Side-chain swaps in a minibinder for a peptidase A2 domain

The target was a peptidase A2 domain-containing protein from the Microgenomates group.

Target sequence: MAFKFTFREEPSSMFGSVHRPYAPVLFWSEKRKRWLRVFMLVDTGADYTILPKRYANRLGINLSEDTARRSTSGVGGSTAIYILRNTIRAKINTWERKVPLGILDSNSIPPLLGRQGFLETFKVTFHKHVTIFEDK

Starting binder sequence: MILDKKIRRKLKKLRKKLKRQGMKDWLDVFDFVVKAMERLLRNVKKISKKRFLRMMKNLLQFQGFEDDIVKEFIKIAAEAYDKVKKKN

The predicted pose of the binder on its target:
């Protein structure tokens, strides 16, 4: 079985517009007892899944209690990333995985769907402006 | 000013709605989306209304805004496009 997601055109300050490989991913919020949808950029360059800061409260994640704070370097200087202590349940359509999750102390990034625990567990194909997920 | 006073007032009202709904952490992202809309509208002659609204909807959804907020913003964006198109 395969799921396909058409790229989405959006404005870009640098190029006028770009087409981005988005996928809708549901995250289970243990505190809120519900699945919450996040439109995520499918990013093979991301070692693990990262959400911008604004999603912490939406997912019911307490940064002081549920995460370990790390300092990251190299991207625009020093930035904090909060690594969730336990994996989080994430689902694309019907396929559920347990994923490590980082929350960046900034809203300057898109939600990034990364390799560890998620992308690398599927056959992922980019063909023209379509992203195809197949359970391998 | 690419957005007239009426459009800016409607956007300010929508921004206040977000604040009342406890979405304070999303206000900087709302402002980013407004700036992106302004950039597109400066090129209104080169962008169809359908394409403009599609890009704005995609951006709003990607930033994580709820469907009701997306619908309200898109109504404002459509009005803004028509007003800017008439001036050009």
């Amino acid at each position: 079985m395969a799921f396909k997601f058409t790229f989405r055109e959006e404005p870009s300050s640098m190029f006028g517009s770009v087409h981005r490989p988005y996928a809708p991913v549901l995250f289970w919020s243990e505190k809120r007892k519900r699945w919450l949808r996040v439109f995520m950029l499918v990013d093979t360059g991301a070692d693990y899944t990262i959400l911008p800061k604004r999603y912490a409260n939406r997912l019911g994640i307490n940064l002081s209690e549920d995460t370990a704070r790390r300092s990251t370097s190299g991207v625009g200087g020093s930035t904090a990333i909060y690594i969730l202590r336990n994996t989080i349940r994430a689902k694309i359509n019907t396929w559920e995985r347990k994923v490590p999750l980082g929350i960046l102390d900034s809203n300057s990034i898109p939600p990034l769907l990364g390799r560890q625990g998620f992308l690398e567990t599927f056959k992922v194909t980019f063909h023209k402006h379509v992203t195809i997920f197949e359970d391998k | 000013m690419i957005l007239d006073k009426k459009i800016r007032r409607k956007l300010k009202k929508l921004r206040k709605k977000l604040k009342r709904q406890g979405m304070k952490d999303w206000l900087d992202v709302f402002d980013f989306v407004v700036k992106a809309m302004e950039r597109l509208l400066r090129n209104v002659k080169k962008i169809s209304k359908k394409r403009f609204l599609r890009m704005m909807k995609n951006l709003l959804q990607f930033q994580g805004f709820e469907d009701d907020i997306v619908k309200e913003f898109i109504k404002i964006a459509a009005e803004a496009y028509d007003k800017v198109k008439k001036k050009n």

All structures and effects on binding described here came from computer prediction, and none was measured in a laboratory.

1. The first mutant had asparagine in place of Gly64, a binder loop residue whose backbone hydrogen-bonded to target Arg58. The swap was predicted to destabilize the complex relative to the parent sequence, meaning the best design so far. Asn64 touched target Val38, Phe39 and Tyr55, forming hydrogen bonds with the latter two. However, the bond to Arg58 disappeared, as did backbone bonds from binder Asp25 and Gln63 to the target. The added side chain probably disturbed a turn that suited glycine.

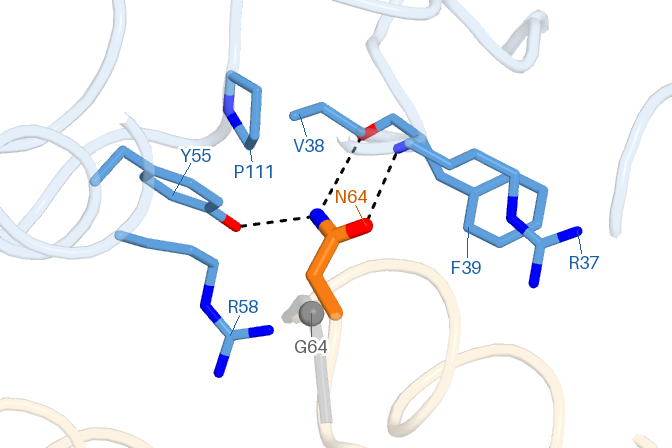
Asparagine in place of Gly64 near target Phe39, Tyr55 and Arg58, with the old residue gray, the new side chain orange and target residues blue. Here and below, any dashes link polar atoms that lie close in one sampled model; the text goes by what most predictions agree on, which may be fewer bonds.

2. In the binder's second helix, isoleucine was put in place of Ala36, which rested against target Pro11. The modelled interaction got weaker. Ile36 reached only the same proline, while binder Asp25 lost its bond to target Asn107. The extra bulk may have been awkward here, though the contacts offered no clear explanation.

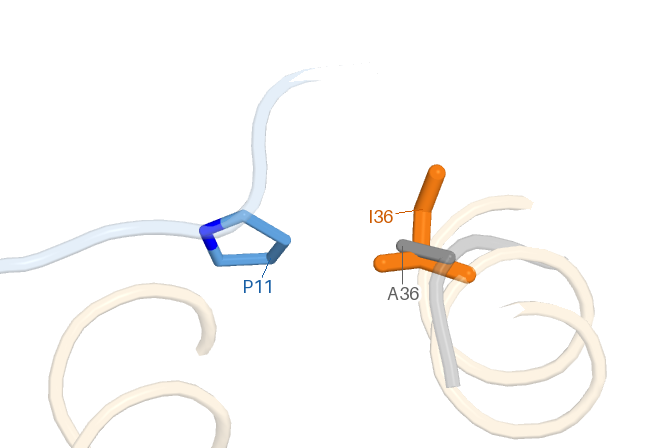
Isoleucine in place of Ala36, beside target Pro11.

3. This mutant combined tyrosine in place of Ala36, the neighbor of target Pro11, with valine in place of Gln63, which ended the third helix and hydrogen-bonded to target Arg54 and Tyr55. The pair was predicted to be deleterious. Tyr36 found no lasting partner, and Val63 kept only the backbone bond to Tyr55. The binder shifted, gaining a salt bridge to target Arg34 but losing contact with Pro11 and Ser13 along its second helix. Either swap could have caused the move.

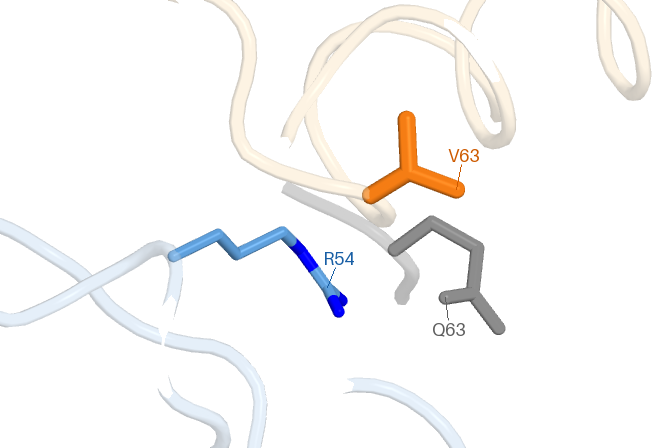
Valine in place of Gln63, beside target Arg54.

4. Isoleucine was tried in place of Phe62, a third-helix residue that lay against target Tyr22, Phe39, Met40, Leu41, Pro110 and Pro111. This was predicted to boost binding, and the mutant became the parent sequence. Ile62 touched just target Arg8 and Tyr22, so the extent of contact did not explain the gain. A compact side chain may have let the helix settle more comfortably than the ring did.

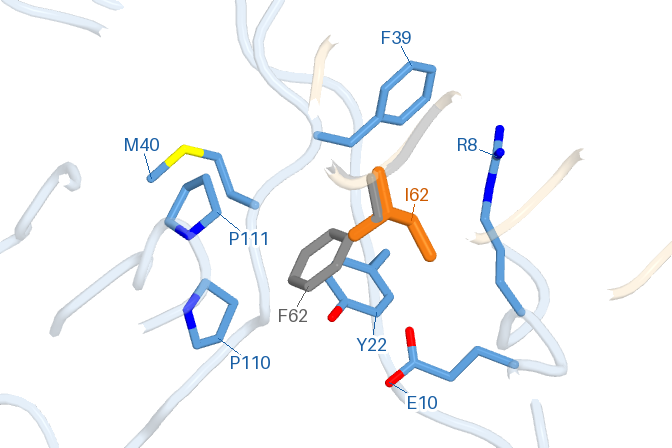
Isoleucine in place of Phe62, among target Arg8, Tyr22, Phe39 and Pro111.

5. Leucine in place of Trp26 was paired with methionine in place of Gln61. The tryptophan, in a binder loop, had covered target Arg54, Tyr55 and Arg58, while the glutamine had hydrogen-bonded to target Arg8 and touched Phe39. Together the swaps were predicted to diminish binding. Leu26 retained only Arg54, and Met61 only Phe39. Losing a broad aromatic face and losing a polar amide were both plausible causes.

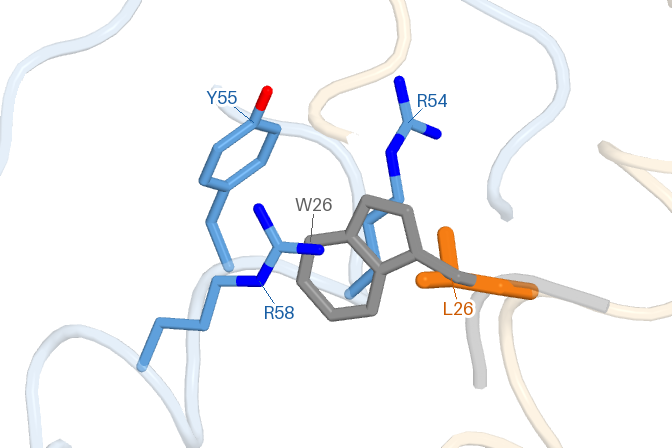
Leucine in place of Trp26, facing target Arg54, Tyr55 and Arg58.

6. Another mutant carried tryptophan in place of Gln63, the binder residue hydrogen-bonded to target Arg54 and Tyr55. The complex was predicted to be destabilized. The indole lay against target Arg54, Ser108 and Ile109, but of this residue's hydrogen bonds only the backbone link to Arg54 survived. The new surface apparently did not make up for replacing a flexible, polar side chain.

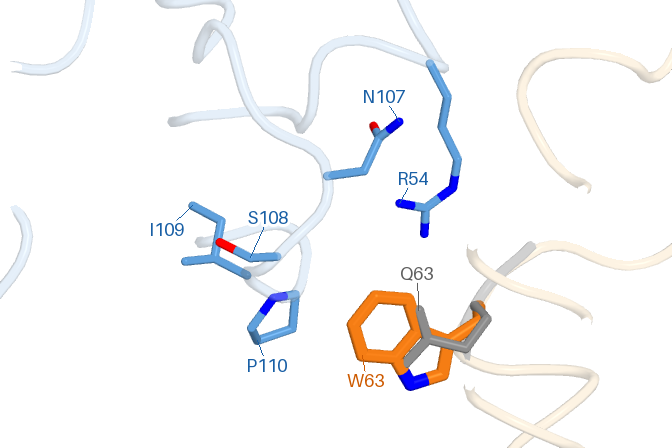
Tryptophan in place of Gln63, near target Arg54, Ser108 and Ile109.

7. Phenylalanine went in place of Trp26, which covered target Arg54, Tyr55 and Arg58, and glutamate in place of Val29, which touched that same Arg54 from the second helix. The modelled interaction got stronger, and both swaps entered the parent sequence. Phe26 preserved the tryptophan's partners, while Glu29 added a salt bridge to target Arg54. An aromatic ring beside an acid probably suited this basic helix, although neither swap was isolated. The bond from binder Asp25 to target Asn107 vanished here too, suggesting that it was dispensable.

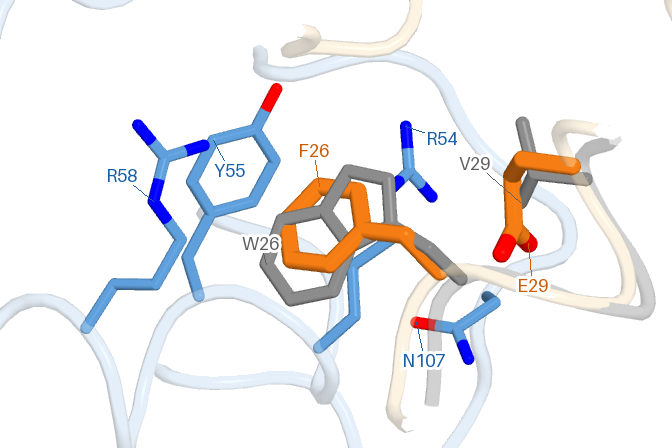
Phenylalanine in place of Trp26 and glutamate in place of Val29, near target Arg54, Tyr55 and Arg58.

8. Two binder loop swaps came next: glutamate in place of Met23, which had come to rest on target Arg58, and leucine in place of Phe65, which had no consistent target contact. The combination was predicted to be beneficial and was carried forward. Glu23 formed a salt bridge with Arg58, Leu65 still had no steady partner, and the side chain of binder Gln63 gave up its bond to target Arg54. Charge pairing was the likelier source of the gain, but an indirect contribution from Leu65 remained possible.

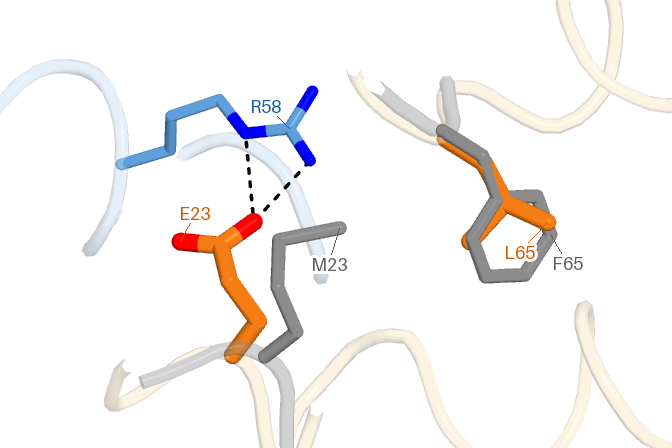
Glutamate in place of Met23 and leucine in place of Phe65, shown with target Arg58.

9. At the binder's amino terminus, glycine stood in place of Met1, which did not engage the target. The swap was predicted to be neutral and was not kept. Gly1 was equally uninvolved, as expected for a position away from the interface.

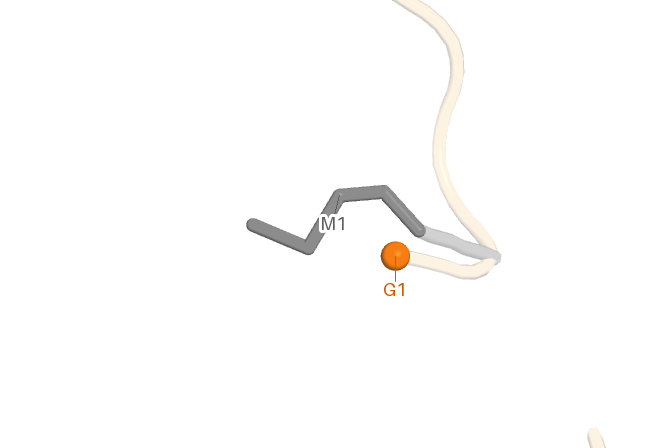
Glycine in place of Met1, with no target residue near enough to show.

10. This mutant had glutamate in place of Arg42, a second-helix residue without a steady target partner, and threonine in place of Ile62, which touched target Tyr22. Predicted binding hardly changed, so the parent sequence stood. Glu42 also lacked a partner, while Thr62 kept Tyr22 and hydrogen-bonded to target Glu10. That bond may merely have repaid the cost of stripping water from polar groups.

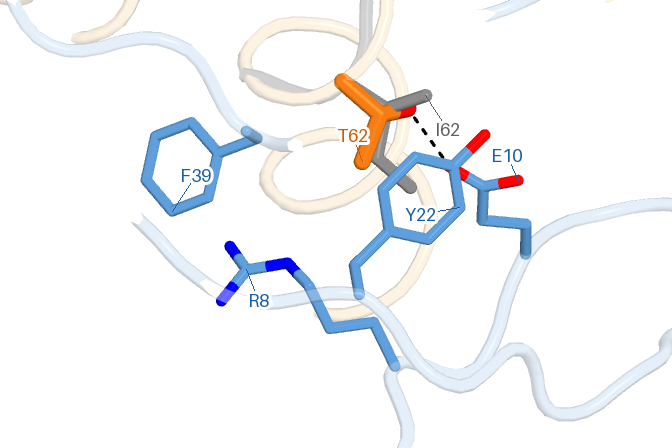
Threonine in place of Ile62, among target Arg8, Glu10, Tyr22 and Phe39.

11. Threonine in place of Ile62, the residue against target Tyr22, was next combined with tyrosine in place of Phe32, which made no regular target contact from the second helix. The modelled interaction stayed about as strong, and neither swap was retained. Thr62 again reached Glu10 and Tyr22. Tyr32 did not engage the target, so its hydroxyl presumably had little to offer.

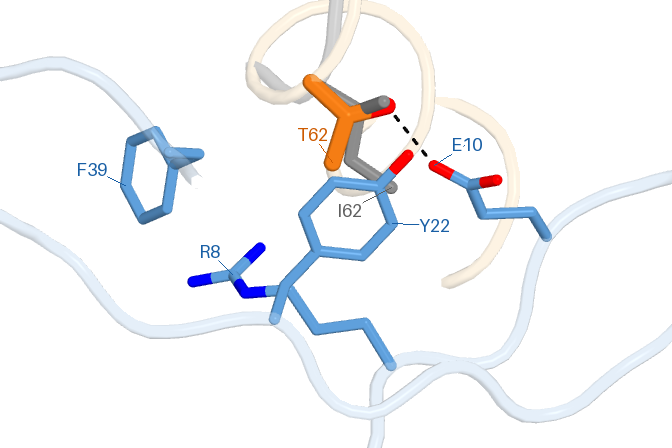
Threonine in place of Ile62 in the mutant also carrying Tyr32, near target Glu10 and Tyr22.

12. Isoleucine in place of Glu29, the salt-bridge partner of target Arg54, accompanied phenylalanine in place of Ile62, the neighbor of target Tyr22. These swaps were predicted to diminish binding. Ile29 still touched the arginine but could not pair with its charge, and Phe62 reached target Tyr22 and Phe39. Both changes may have hurt, since phenylalanine had already fared worse than isoleucine at position 62.

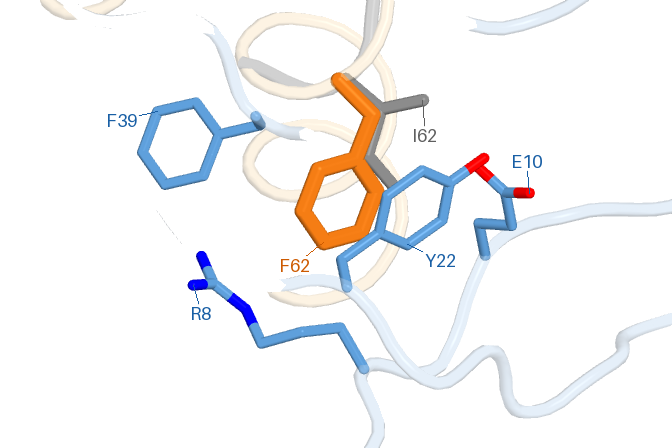
Phenylalanine in place of Ile62, beside target Tyr22 and Phe39.

13. At the binder's carboxyl terminus, alanine was placed in the position of Asn88, which had no target partner. The effect was predicted to be neutral, leaving the parent sequence unchanged. Ala88 likewise stayed clear of the target. A hydrogen bond appeared between binder Asp25 and target Asn57, evidently with little consequence.

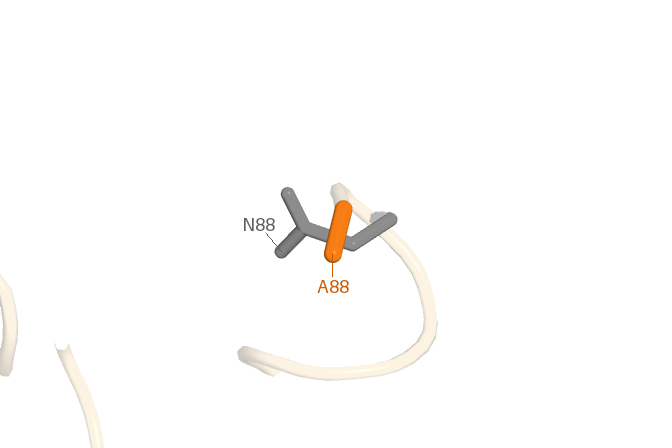
Alanine in place of Asn88, with no target residue close enough to appear.

14. Leucine was tested alone in place of Phe26, whose ring covered target Arg54, Tyr55 and Arg58. This swap was predicted to destabilize the complex severely. Leu26 only grazed the arginines and lost Tyr55. The salt bridge from binder Glu23 to target Arg58 also broke, and binder Asp25 and Glu66 lost close contacts with the arginines. A flat ring probably both covered this patch and held the arginines in position for the surrounding acids, consistent with mutant 5.

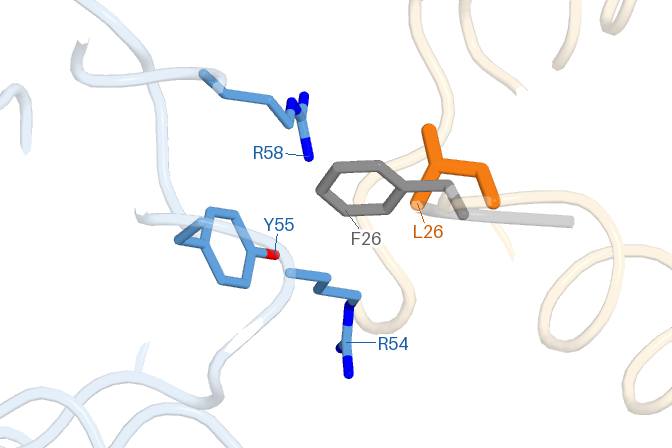
Leucine in place of Phe26, opposite target Arg54, Tyr55 and Arg58.

15. Threonine in place of Ile62, which contacted target Tyr22, was examined on its own. It was predicted to be neutral and was not adopted. Thr62 once more touched Tyr22 and hydrogen-bonded to target Glu10. Since both residues are compact and branched at the beta carbon, shape seemed to matter more here than polarity.

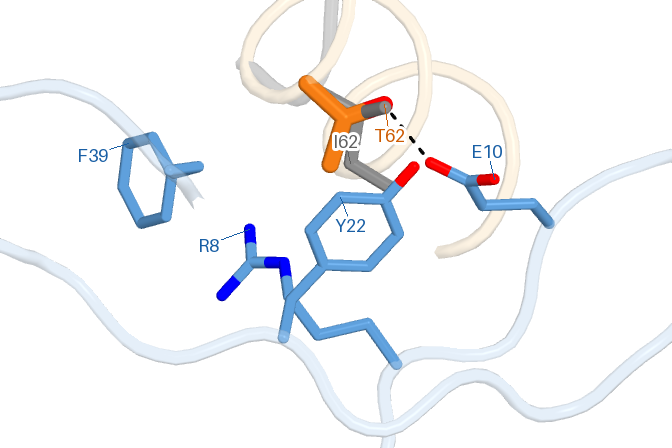
Threonine in place of Ile62 as a lone swap, near target Glu10 and Tyr22.

16. Alanine in place of Leu59, a third-helix residue resting on target Pro11, joined threonine in place of Ile62, beside target Tyr22. The modelled interaction got neither appreciably stronger nor weaker, and the parent sequence remained. Ala59 still touched Pro11, and Thr62 bonded to target Glu10. Binder Ala36 and Arg39 regained contact with target Pro11 and Ser13, perhaps compensating for the shorter side chain.

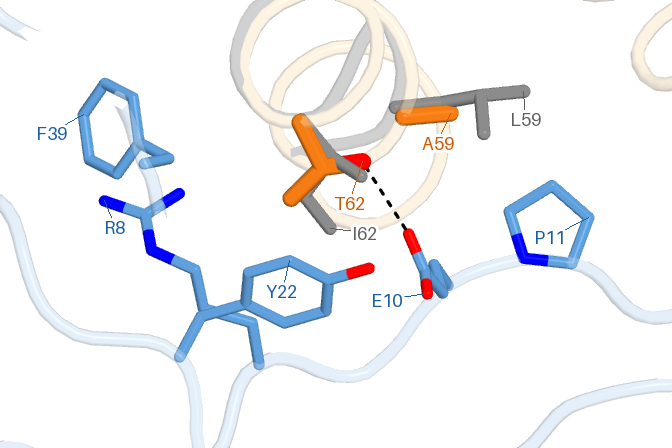
Alanine in place of Leu59 and threonine in place of Ile62, near target Glu10, Pro11 and Tyr22.

The best design overall was mutant 8, which differed from the start by Glu23, Phe26, Glu29, Ile62 and Leu65. It was predicted to bind far better than the starting binder, and its interface was modelled with confidence.

Final binder sequence: MILDKKIRRKLKKLRKKLKRQGEKDFLDEFDFVVKAMERLLRNVKKISKKRFLRMMKNLLQIQGLEDDIVKEFIKIAAEAYDKVKKKN

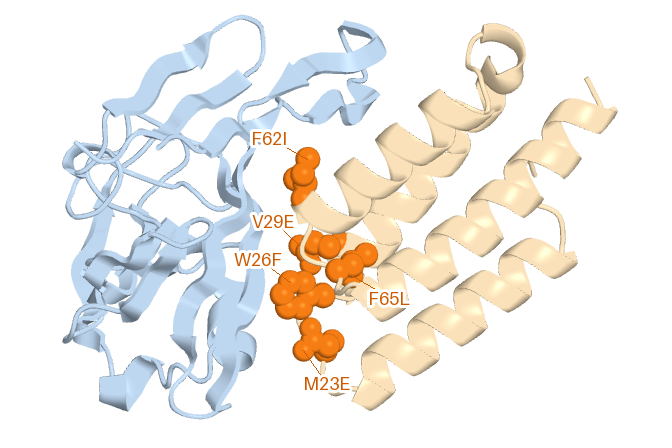
The whole final complex, with the target pale blue, the binder pale orange and the side chains that differ from the start as orange spheres.

Against the target helix bearing Arg54, Tyr55 and Arg58, the predictions favored an aromatic ring at binder position 26, with acids at 23 and 29 to pair with the arginines, though the acids were introduced only alongside other swaps. Binder Glu66 and Asp67 extended this charge matching to target Arg34, Arg58 and Arg37. Beside target Tyr22, position 62 was best served by a compact, branched side chain, either isoleucine or threonine.

The binder's third helix carried much of the remaining interface. Its Arg51 and Arg54 paired with target Glu9, Asn58 and Gln61 supplied hydrogen bonds to the target strand containing Arg8 and Glu9, and Met55 and Leu59 met target Pro11. Of these, only positions 59 and 61 were varied, and 59 tolerated alanine.

The predictions favored keeping Ala36, Gln63 and Gly64, and gave no reason to alter the binder's termini. They argued against phenylalanine at 62, added bulk at 36, 63 or 64, and above all leucine in place of the ring at 26.